Side-chain replacements in a nanobody against a plasmid stabilization system protein

The target was a plasmid stabilization system protein from Verrucomicrobiota.

Target sequence: MKRPAIFHPEAEEEFLAAVAYYAERSPSAAERFDAEIRRLVAQIETMPRRHGPWRHGTRRARARRFPFIVIFVERPTALRIMAVAHIKQHPDYWQERLA

Starting nanobody, numbered sequentially rather than by an antibody scheme: QVQLVESGGGLVQPGGSLRLSCVASGFTSRYFSGNWFRQAPGKEREFVAGVGVIDDDTYYADSVKGRFTVSRDDAKNTVYLQMNSLKPEDTGVYYCKRLLNYLGEYLWGQGTQVTVSS

Structure prediction before any mutation:
């Protein structure tokens, strides 16, 4: 049975904030950003181990053409999306979400 | 001016209950998650519970599952944390947290003290 990707609440908030940011500047950029994150989440669900290791036992998926990464961890029942992180953020800012 | 204000903390005996509130003011966005953190003396701040924006799904640290319930009242711009079956290890300052912008800058409330002791 395929394990679903499940967003941490703060990761979901980060995704929506970025969509809103792009929508204020360019509706087409917001649509492309939304589609890119959804494509990454689908790749994480199907091939989580193709994405390189990151900090604290997580992995990262790099968004194309956007300054964001999706940080996730593999759990027995789910792929937990820990962050939709802008690359200017401190690398460990999401660490407490691993609890 | 954007502010997060926690309330509802206090001193309680083991097995007791408390309900924390986080009221947000000055926010223009209608989409926000409700995220609770706590910090015990001498320890790092840790995630406790959160409620999602899209599906209202709830998330809990393993140490509080089954005892704590997070919820959100959008009309009051408030997030709640119902804490039942409290234990001494739940003692700490409880904070709510809100994302300010797409660059990942966050605002923390001032915190509310929860003390569980016999």
């Amino acid at each position: 049975m395929k394990r679903p990707a499940i967003f941490h609440p703060e990761a979901e908030e980060e995704f929506l904030a970025a969509v809103a940011y792009y929508a204020e500047r360019s509706p087409s950029a917001a649509e492309r950003f939304d589609a890119e994150i959804r494509r990454l989440v689908a790749q994480i669900e199907t091939m989580p181990r193709r994405h390189g290791p990151w900090r604290h036992g997580t992995r990262r998926a790099r968004a194309r053409r956007f300054p964001f990464i999706v940080i996730f961890v593999e759990r027995p029942t789910a792929l937990r999306i820990m962050a939709v992180a802008h690359i200017k953020q401190h690398p460990d800012y999401w660490q407490e979400r691993l609890a | 001016q954007v502010q997060l204000v926690e309330s509802g903390g206090g001193l309680v005996q083991p097995g007791g209950s408390l309900r924390l509130s986080c009221v947000a003011s000055g926010f223009t966005s209608r989409y926000f998650s409700g995220n609770w953190f706590r910090q015990a003396p001498g320890k790092e701040r840790e995630f406790v519970a959160g409620v999602g924006v899209i599906d209202d799904d709830t998330y809990y640290a393993d140490s509080v599952k089954g005892r704590f319930t997070v919820s959100r009242d959008d009309a009051k711009n408030t997030v709640y944390l119902q804490m039942n079956s409290l234990k001494p290890e739940d003692t700490g300052v409880y904070y709510c947290k809100r994302l300010l912008n797409y660059l990942g800058e966050y605002l923390w409330g001032q915190g509310t003290q929860v003390t569980v002791s016999s």

All structures and binding outcomes here came from computational prediction, not measurement.

The first step, Y to H at position 106 in the binder's CDR3, was predicted to make the binder far less potent than the starting design. Y106 had hydrogen-bonded to target E14 and R97 and rested against target Y93, whereas the variant could not be placed reliably. Histidine was probably too short to reach the hydroxyl's partners.

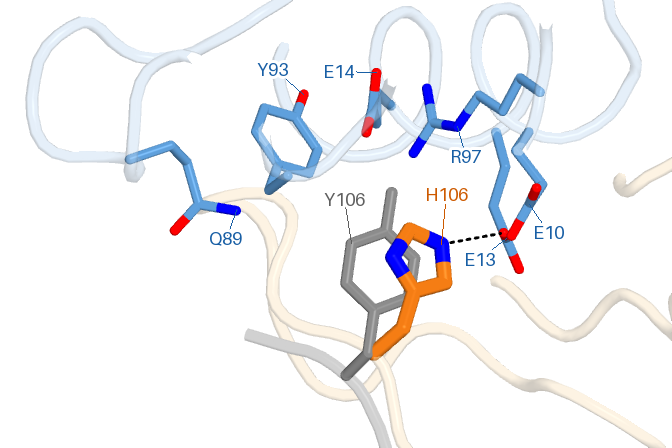
Y to H at position 106, with the old side chain gray, the new one orange and target residues, including E14, Y93 and R97, blue. Each close-up shows one of several predicted models, with close polar atoms joined by dashes; only those that persist from model to model count as bonds in the text.

With K to H at position 97 in CDR3, predicted binding was greatly reduced. Binder K97 had formed salt bridges with target E10 and E96, despite the like charge of target R97 nearby. No dependable complex emerged, and a shorter, mostly neutral histidine would be unlikely to keep those bridges.

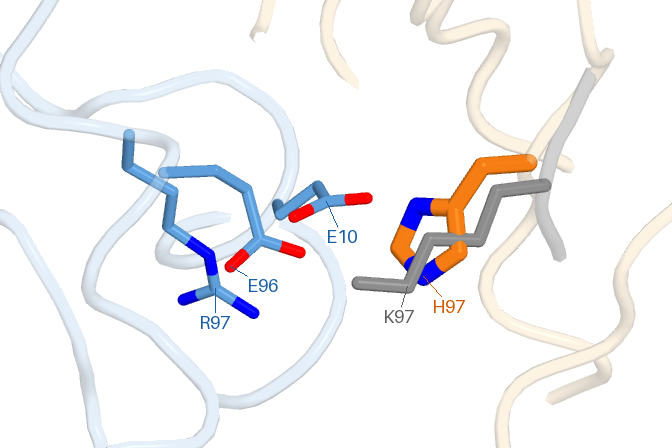
K to H at position 97, overlaid on the earlier pose, near target E10, E96 and R97.

For L to R at position 99 in CDR3, computed affinity went sharply down. Leucine had lain against target E13 and E14. Arginine might seem a natural partner for glutamates, but the variant found no convincing fit, suggesting that this spot preferred nonpolar contact with their carbon stems.

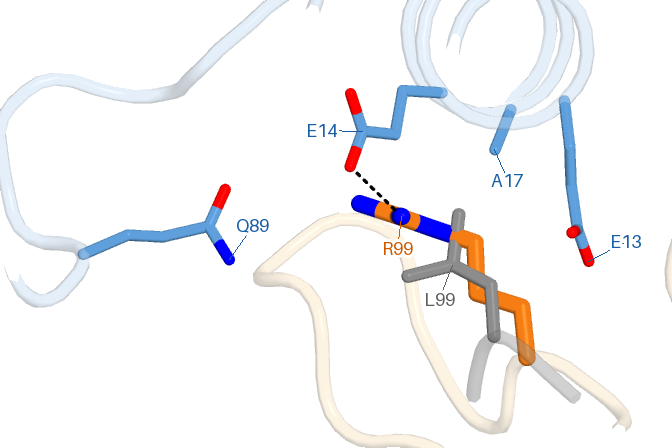
L to R at position 99, near target E13, E14 and A17.

All told, the CDR2 variant with G to A at position 50 and Y to R at position 59 was predicted to bind far more weakly. G50 had grazed target P9, and Y59 had leaned on target P9 and R80. The new placement was uncertain. Crowding at P9 or repulsion from R80 could have been responsible.

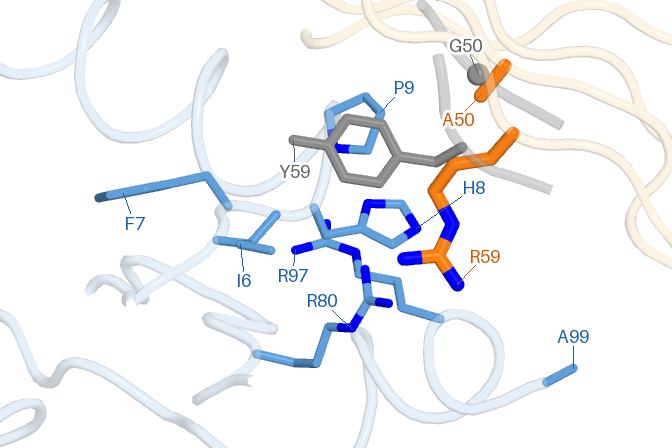
G to A at position 50 and Y to R at position 59, near target H8, P9 and R80.

Replacing G with R at position 52 in CDR2 badly hurt modelled binding. Glycine had only brushed target P9 and E12, and the variant had no trustworthy bound position. There may have been no room for a long side chain.

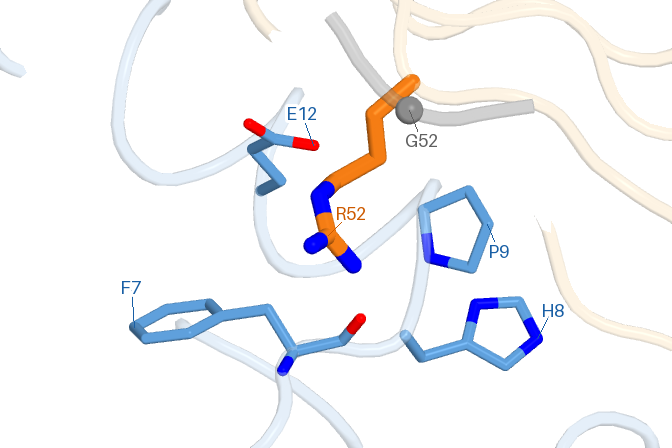
G to R at position 52, overlaid on the earlier pose, near target P9 and E12.

There was reason to expect that S to N at position 33 in CDR1 made binding much weaker. Serine had sat against target P9 and E13, hydrogen-bonding to the latter. Asparagine can also donate hydrogen bonds, but it gave no reliable complex, perhaps because it was too large.

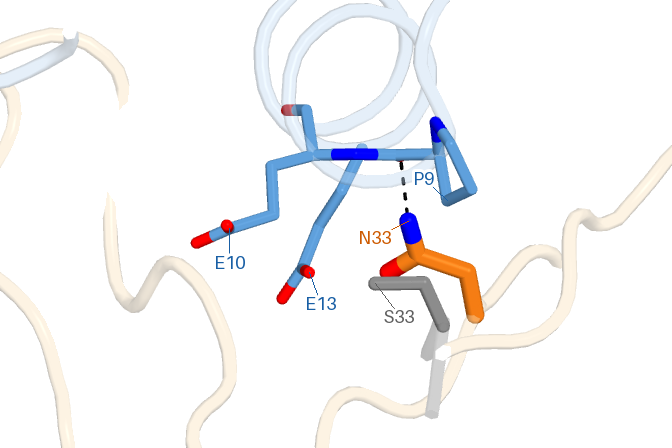
S to N at position 33, near target P9, E10 and E13.

Changing Y to W at position 106 was predicted to leave the binder less potent than the running best, still the starting design. The setback was milder than with histidine, though the placement was again doubtful. Tryptophan offered a large ring for target Y93 but lacked the hydroxyl that probably served target E14 and R97.

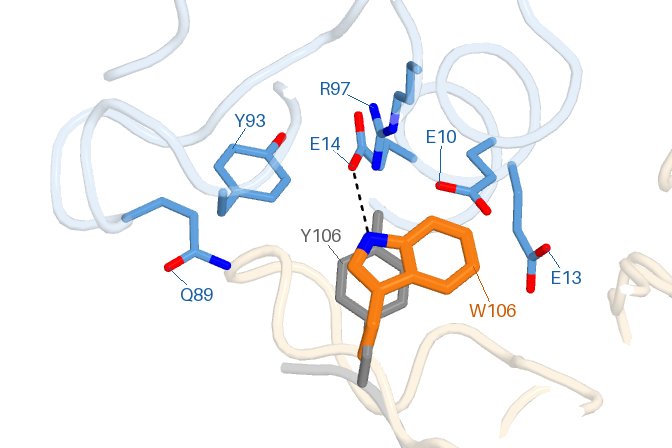
Y to W at position 106, near target E14, Y93 and R97.

With N to R at position 35 in CDR1 and V to N at position 53 in CDR2, predicted binding was reduced. N35 had touched target E10, while R35 formed salt bridges with target E10 and E13 and hydrogen-bonded to the backbone of target P9. However, N53 lost valine's backbone hydrogen bond to target E12 and most of its contact with target L16. Binder S33 also lost its packing against target E13, as did binder F37 against target E10 and E96. The losses apparently outweighed the new bridges, though neither replacement could be blamed alone.

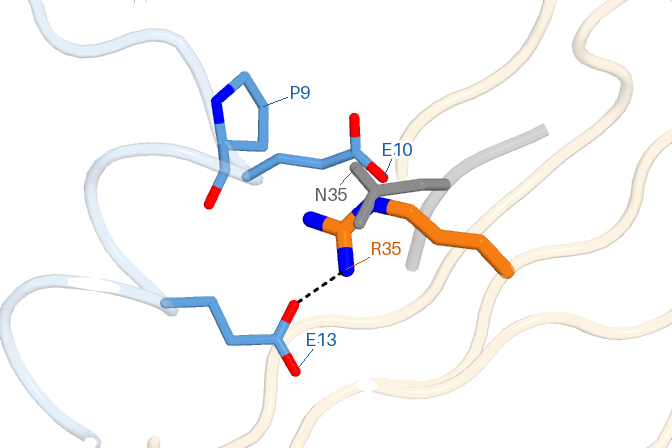
N to R at position 35, near target P9, E10 and E13.

For Y to F at position 102 with L to P at position 103, both in CDR3, computed affinity went up. Y102 had contacted target Y21, F68 and H86, with a hydrogen bond to Y21. F102 gave up that bond and settled against target A17, A18, Y21 and F68, a largely nonpolar patch. Proline kept leucine's contact with target H86.

Elsewhere, binder K97 and R98 lost salt bridges to target E96 and E13, respectively, and binder L99 lost contact with target E14. Better nonpolar packing or a loop stiffened by proline may have compensated. Both replacements were carried forward in the running best.

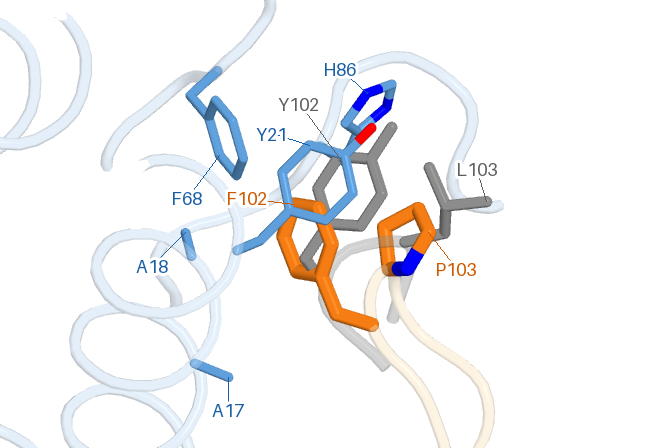
Y to F at position 102 and L to P at position 103, near target A17, A18, Y21, F68 and H86.

The variant with F to S at position 102 and G to E at position 104 bound far more weakly in the prediction. It had no dependable placement. Serine removed the ring from the nonpolar patch, while glutamate added bulk and charge where glycine had skimmed target Q89. Either could have been costly.

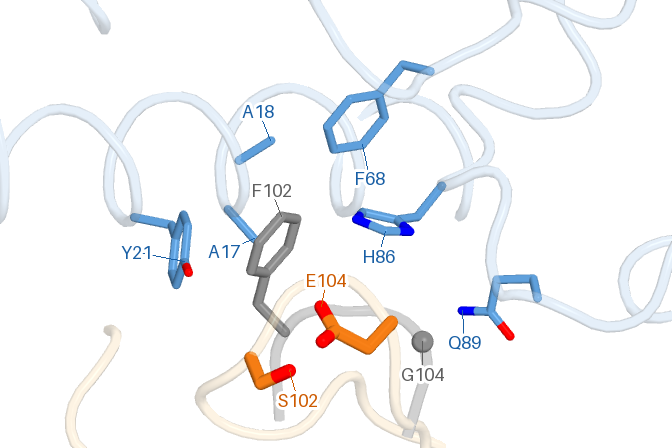
F to S at position 102 and G to E at position 104, near target Y21, F68 and Q89.

Pairing G to R at position 50 with L to I at position 99 severely hurt modelled binding. G50 had lightly touched target P9, and L99 had rested on target E13. With no credible complex to inspect, the effect of arginine's bulk could not be separated from that of isoleucine's branching.

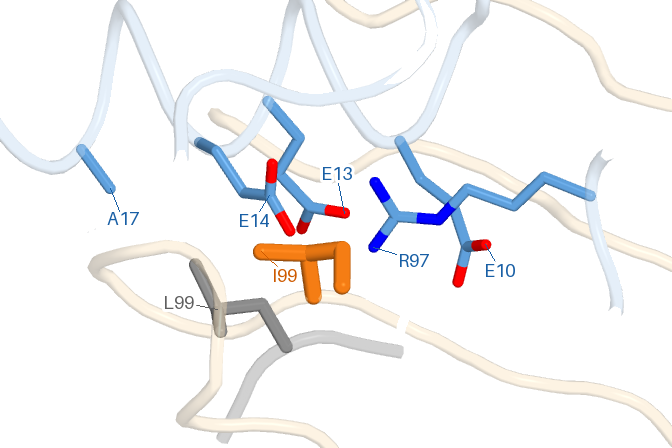
L to I at position 99, overlaid on the earlier pose, near target E13, E14 and A17.

Replacing Y with G at position 31 in CDR1 was expected to make binding stronger. Tyrosine had made no lasting contact with the target, and glycine scarcely reached target E13, so the contacts did not explain the gain. G31 joined the running best.

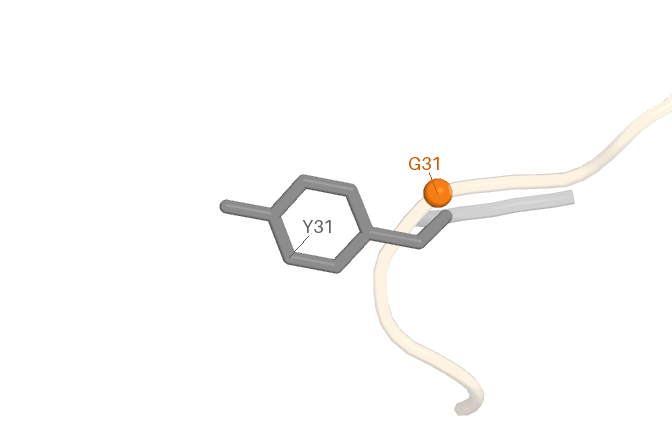
Y to G at position 31, with no target residue close enough to be drawn.

Changing L to F at position 99 was predicted to render the binder more potent than the running best. Phenylalanine kept leucine's contact with target E13 and added target A17, one helical turn along. The larger nonpolar side chain probably covered more of the helix, and F99 was carried forward.

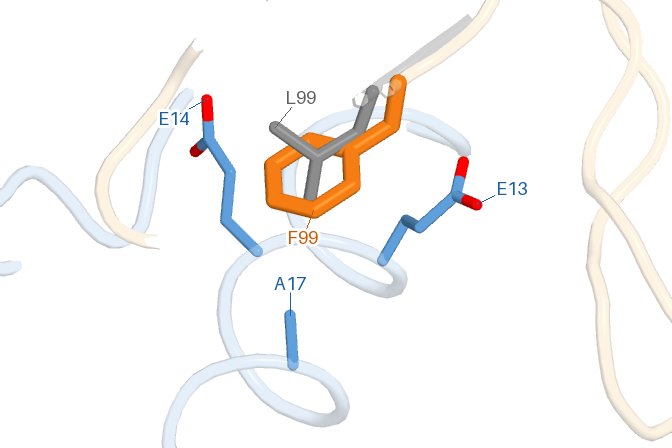
L to F at position 99, near target E13, E14 and A17.

With Y to A at position 59, predicted binding was greatly reduced. In the running best, Y59 spread across target I6, F7, H8, P9 and R80. The variant could not be positioned with confidence, presumably because a methyl group left most of that surface uncovered.

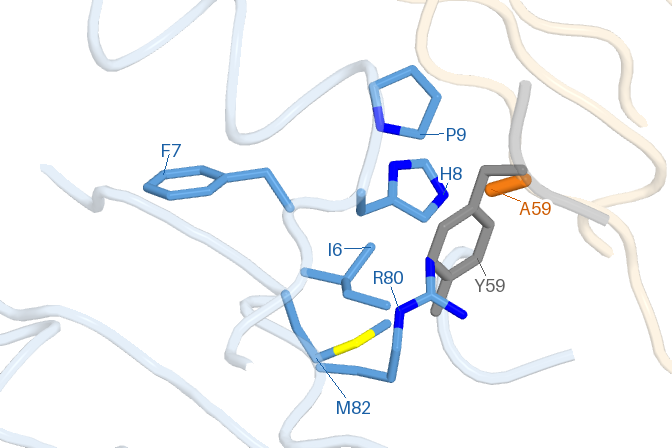
Y to A at position 59, near target I6, F7, H8, P9 and R80.

For Y to Q at position 59, computed affinity fell steeply. Glutamine hydrogen-bonded to target R80 and the backbone of target F7, and binder S33 gained a backbone hydrogen bond to target E13. Yet of tyrosine's broad packing, only that against target P9 remained. The ring's coverage seemed to matter more than added hydrogen bonds.

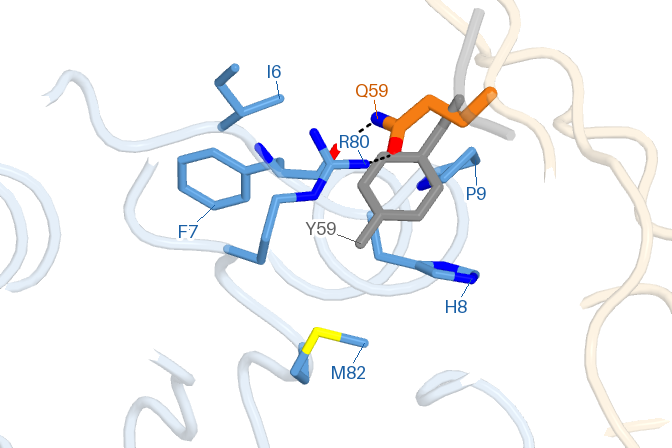
Y to Q at position 59, near target F7, P9 and R80.

Overall, the variant with G to D at position 50 and F to R at position 99 was predicted to bind much more weakly. No reliable arrangement emerged. Aspartate put a charge where glycine had just met target P9, and arginine removed the ring from target E13 and A17. Arginine there had already fared poorly alone, so aspartate's share was unclear.

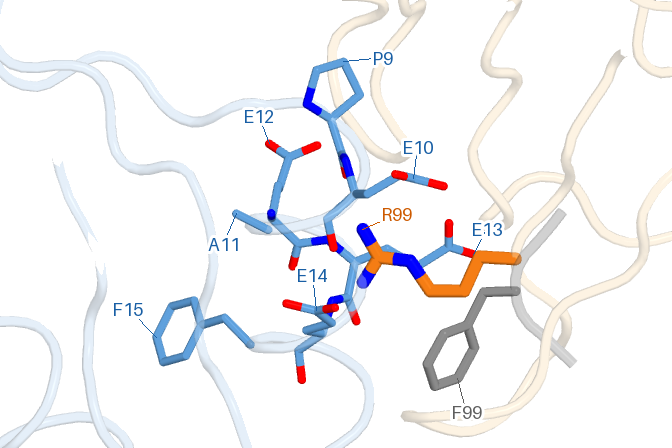
F to R at position 99, overlaid on the earlier pose, near target E10, E13 and E14.

Replacing Y with K at position 106 badly hurt modelled binding and left the complex uncertain. Lysine could in principle pair with target E14, but it had no ring to lay against target Y93 and may have repelled target R97, which tyrosine had hydrogen-bonded.

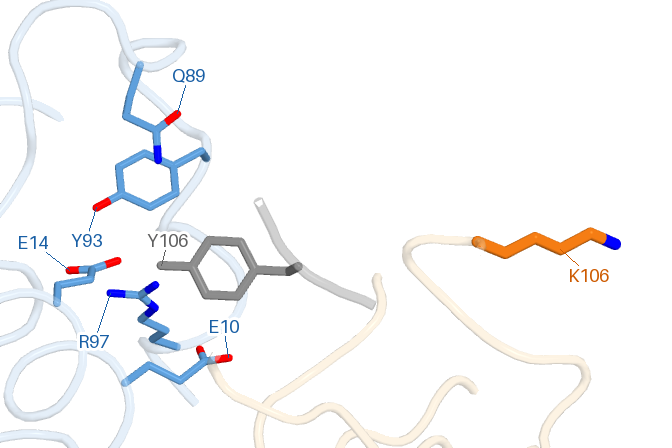
Y to K at position 106, overlaid on the earlier pose, near target E14, Y93 and R97.

There was reason to expect that K to Y at position 97 made binding far weaker. Binder K97 had retained its salt bridge to target E10, which a bulky, neutral tyrosine could not form. As with histidine, no convincing fit appeared, pointing to a need for the positive charge.

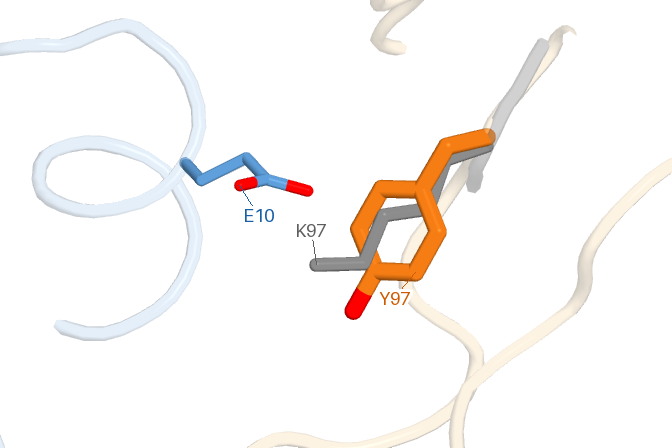
K to Y at position 97, overlaid on the earlier pose, near target E10.

Changing S to Y at position 33 was predicted to make the binder far less potent than the running best. Serine had hydrogen-bonded to target E13. Tyrosine carried its hydroxyl much farther out and gave no dependable placement, which, as with asparagine, suggested limited space.

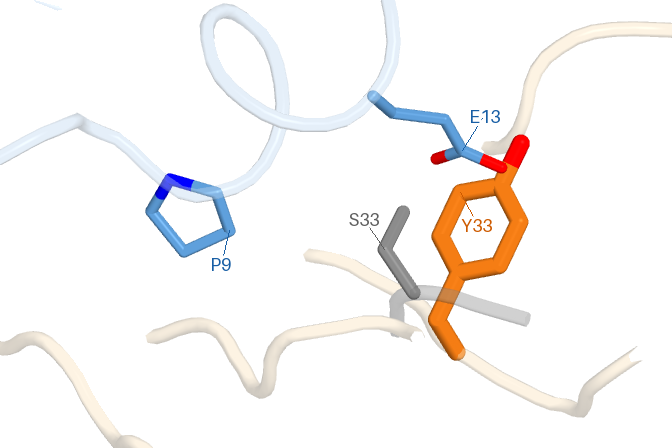
S to Y at position 33, overlaid on the earlier pose, near target P9 and E13.

The best design overall combined Y to G at position 31, L to F at position 99, Y to F at position 102 and L to P at position 103. It was predicted to bind far better than the starting design, with a confidently modelled interface.

Final sequence: QVQLVESGGGLVQPGGSLRLSCVASGFTSRGFSGNWFRQAPGKEREFVAGVGVIDDDTYYADSVKGRFTVSRDDAKNTVYLQMNSLKPEDTGVYYCKRFLNFPGEYLWGQGTQVTVSS

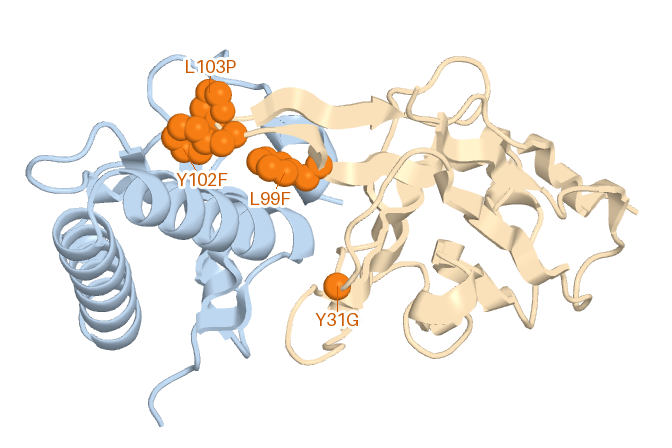
The whole final complex, with the target pale blue, the binder pale orange and the side chains that differ from the start as orange spheres.

Against this target, the predictions favored aromatic side chains at four binder positions: Y59 across target I6 to P9 and R80, F99 on target E13 and A17, F102 against target A18, Y21 and F68, and Y106 between target E14, Y93 and R97. F102 was favored together with P103, beside target H86. They also favored a positive K97 facing target E10, a small S33 bonding to target E13 and, for unclear reasons, glycine at position 31. Binder V53 and I54 added nonpolar contact with target L16, and framework residues F37, R45, F47 and W108 met target E96.

The predictions disfavored bulk at binder positions 33 and 52, loss of the charge at 97, and every substitute tried for the tyrosines at 59 and 106. Keeping G50 looked prudent, although it was never changed alone. Positive side chains at 99 or 106 fared poorly despite the nearby target glutamates, and extra polar bonds did not appear to repay lost packing.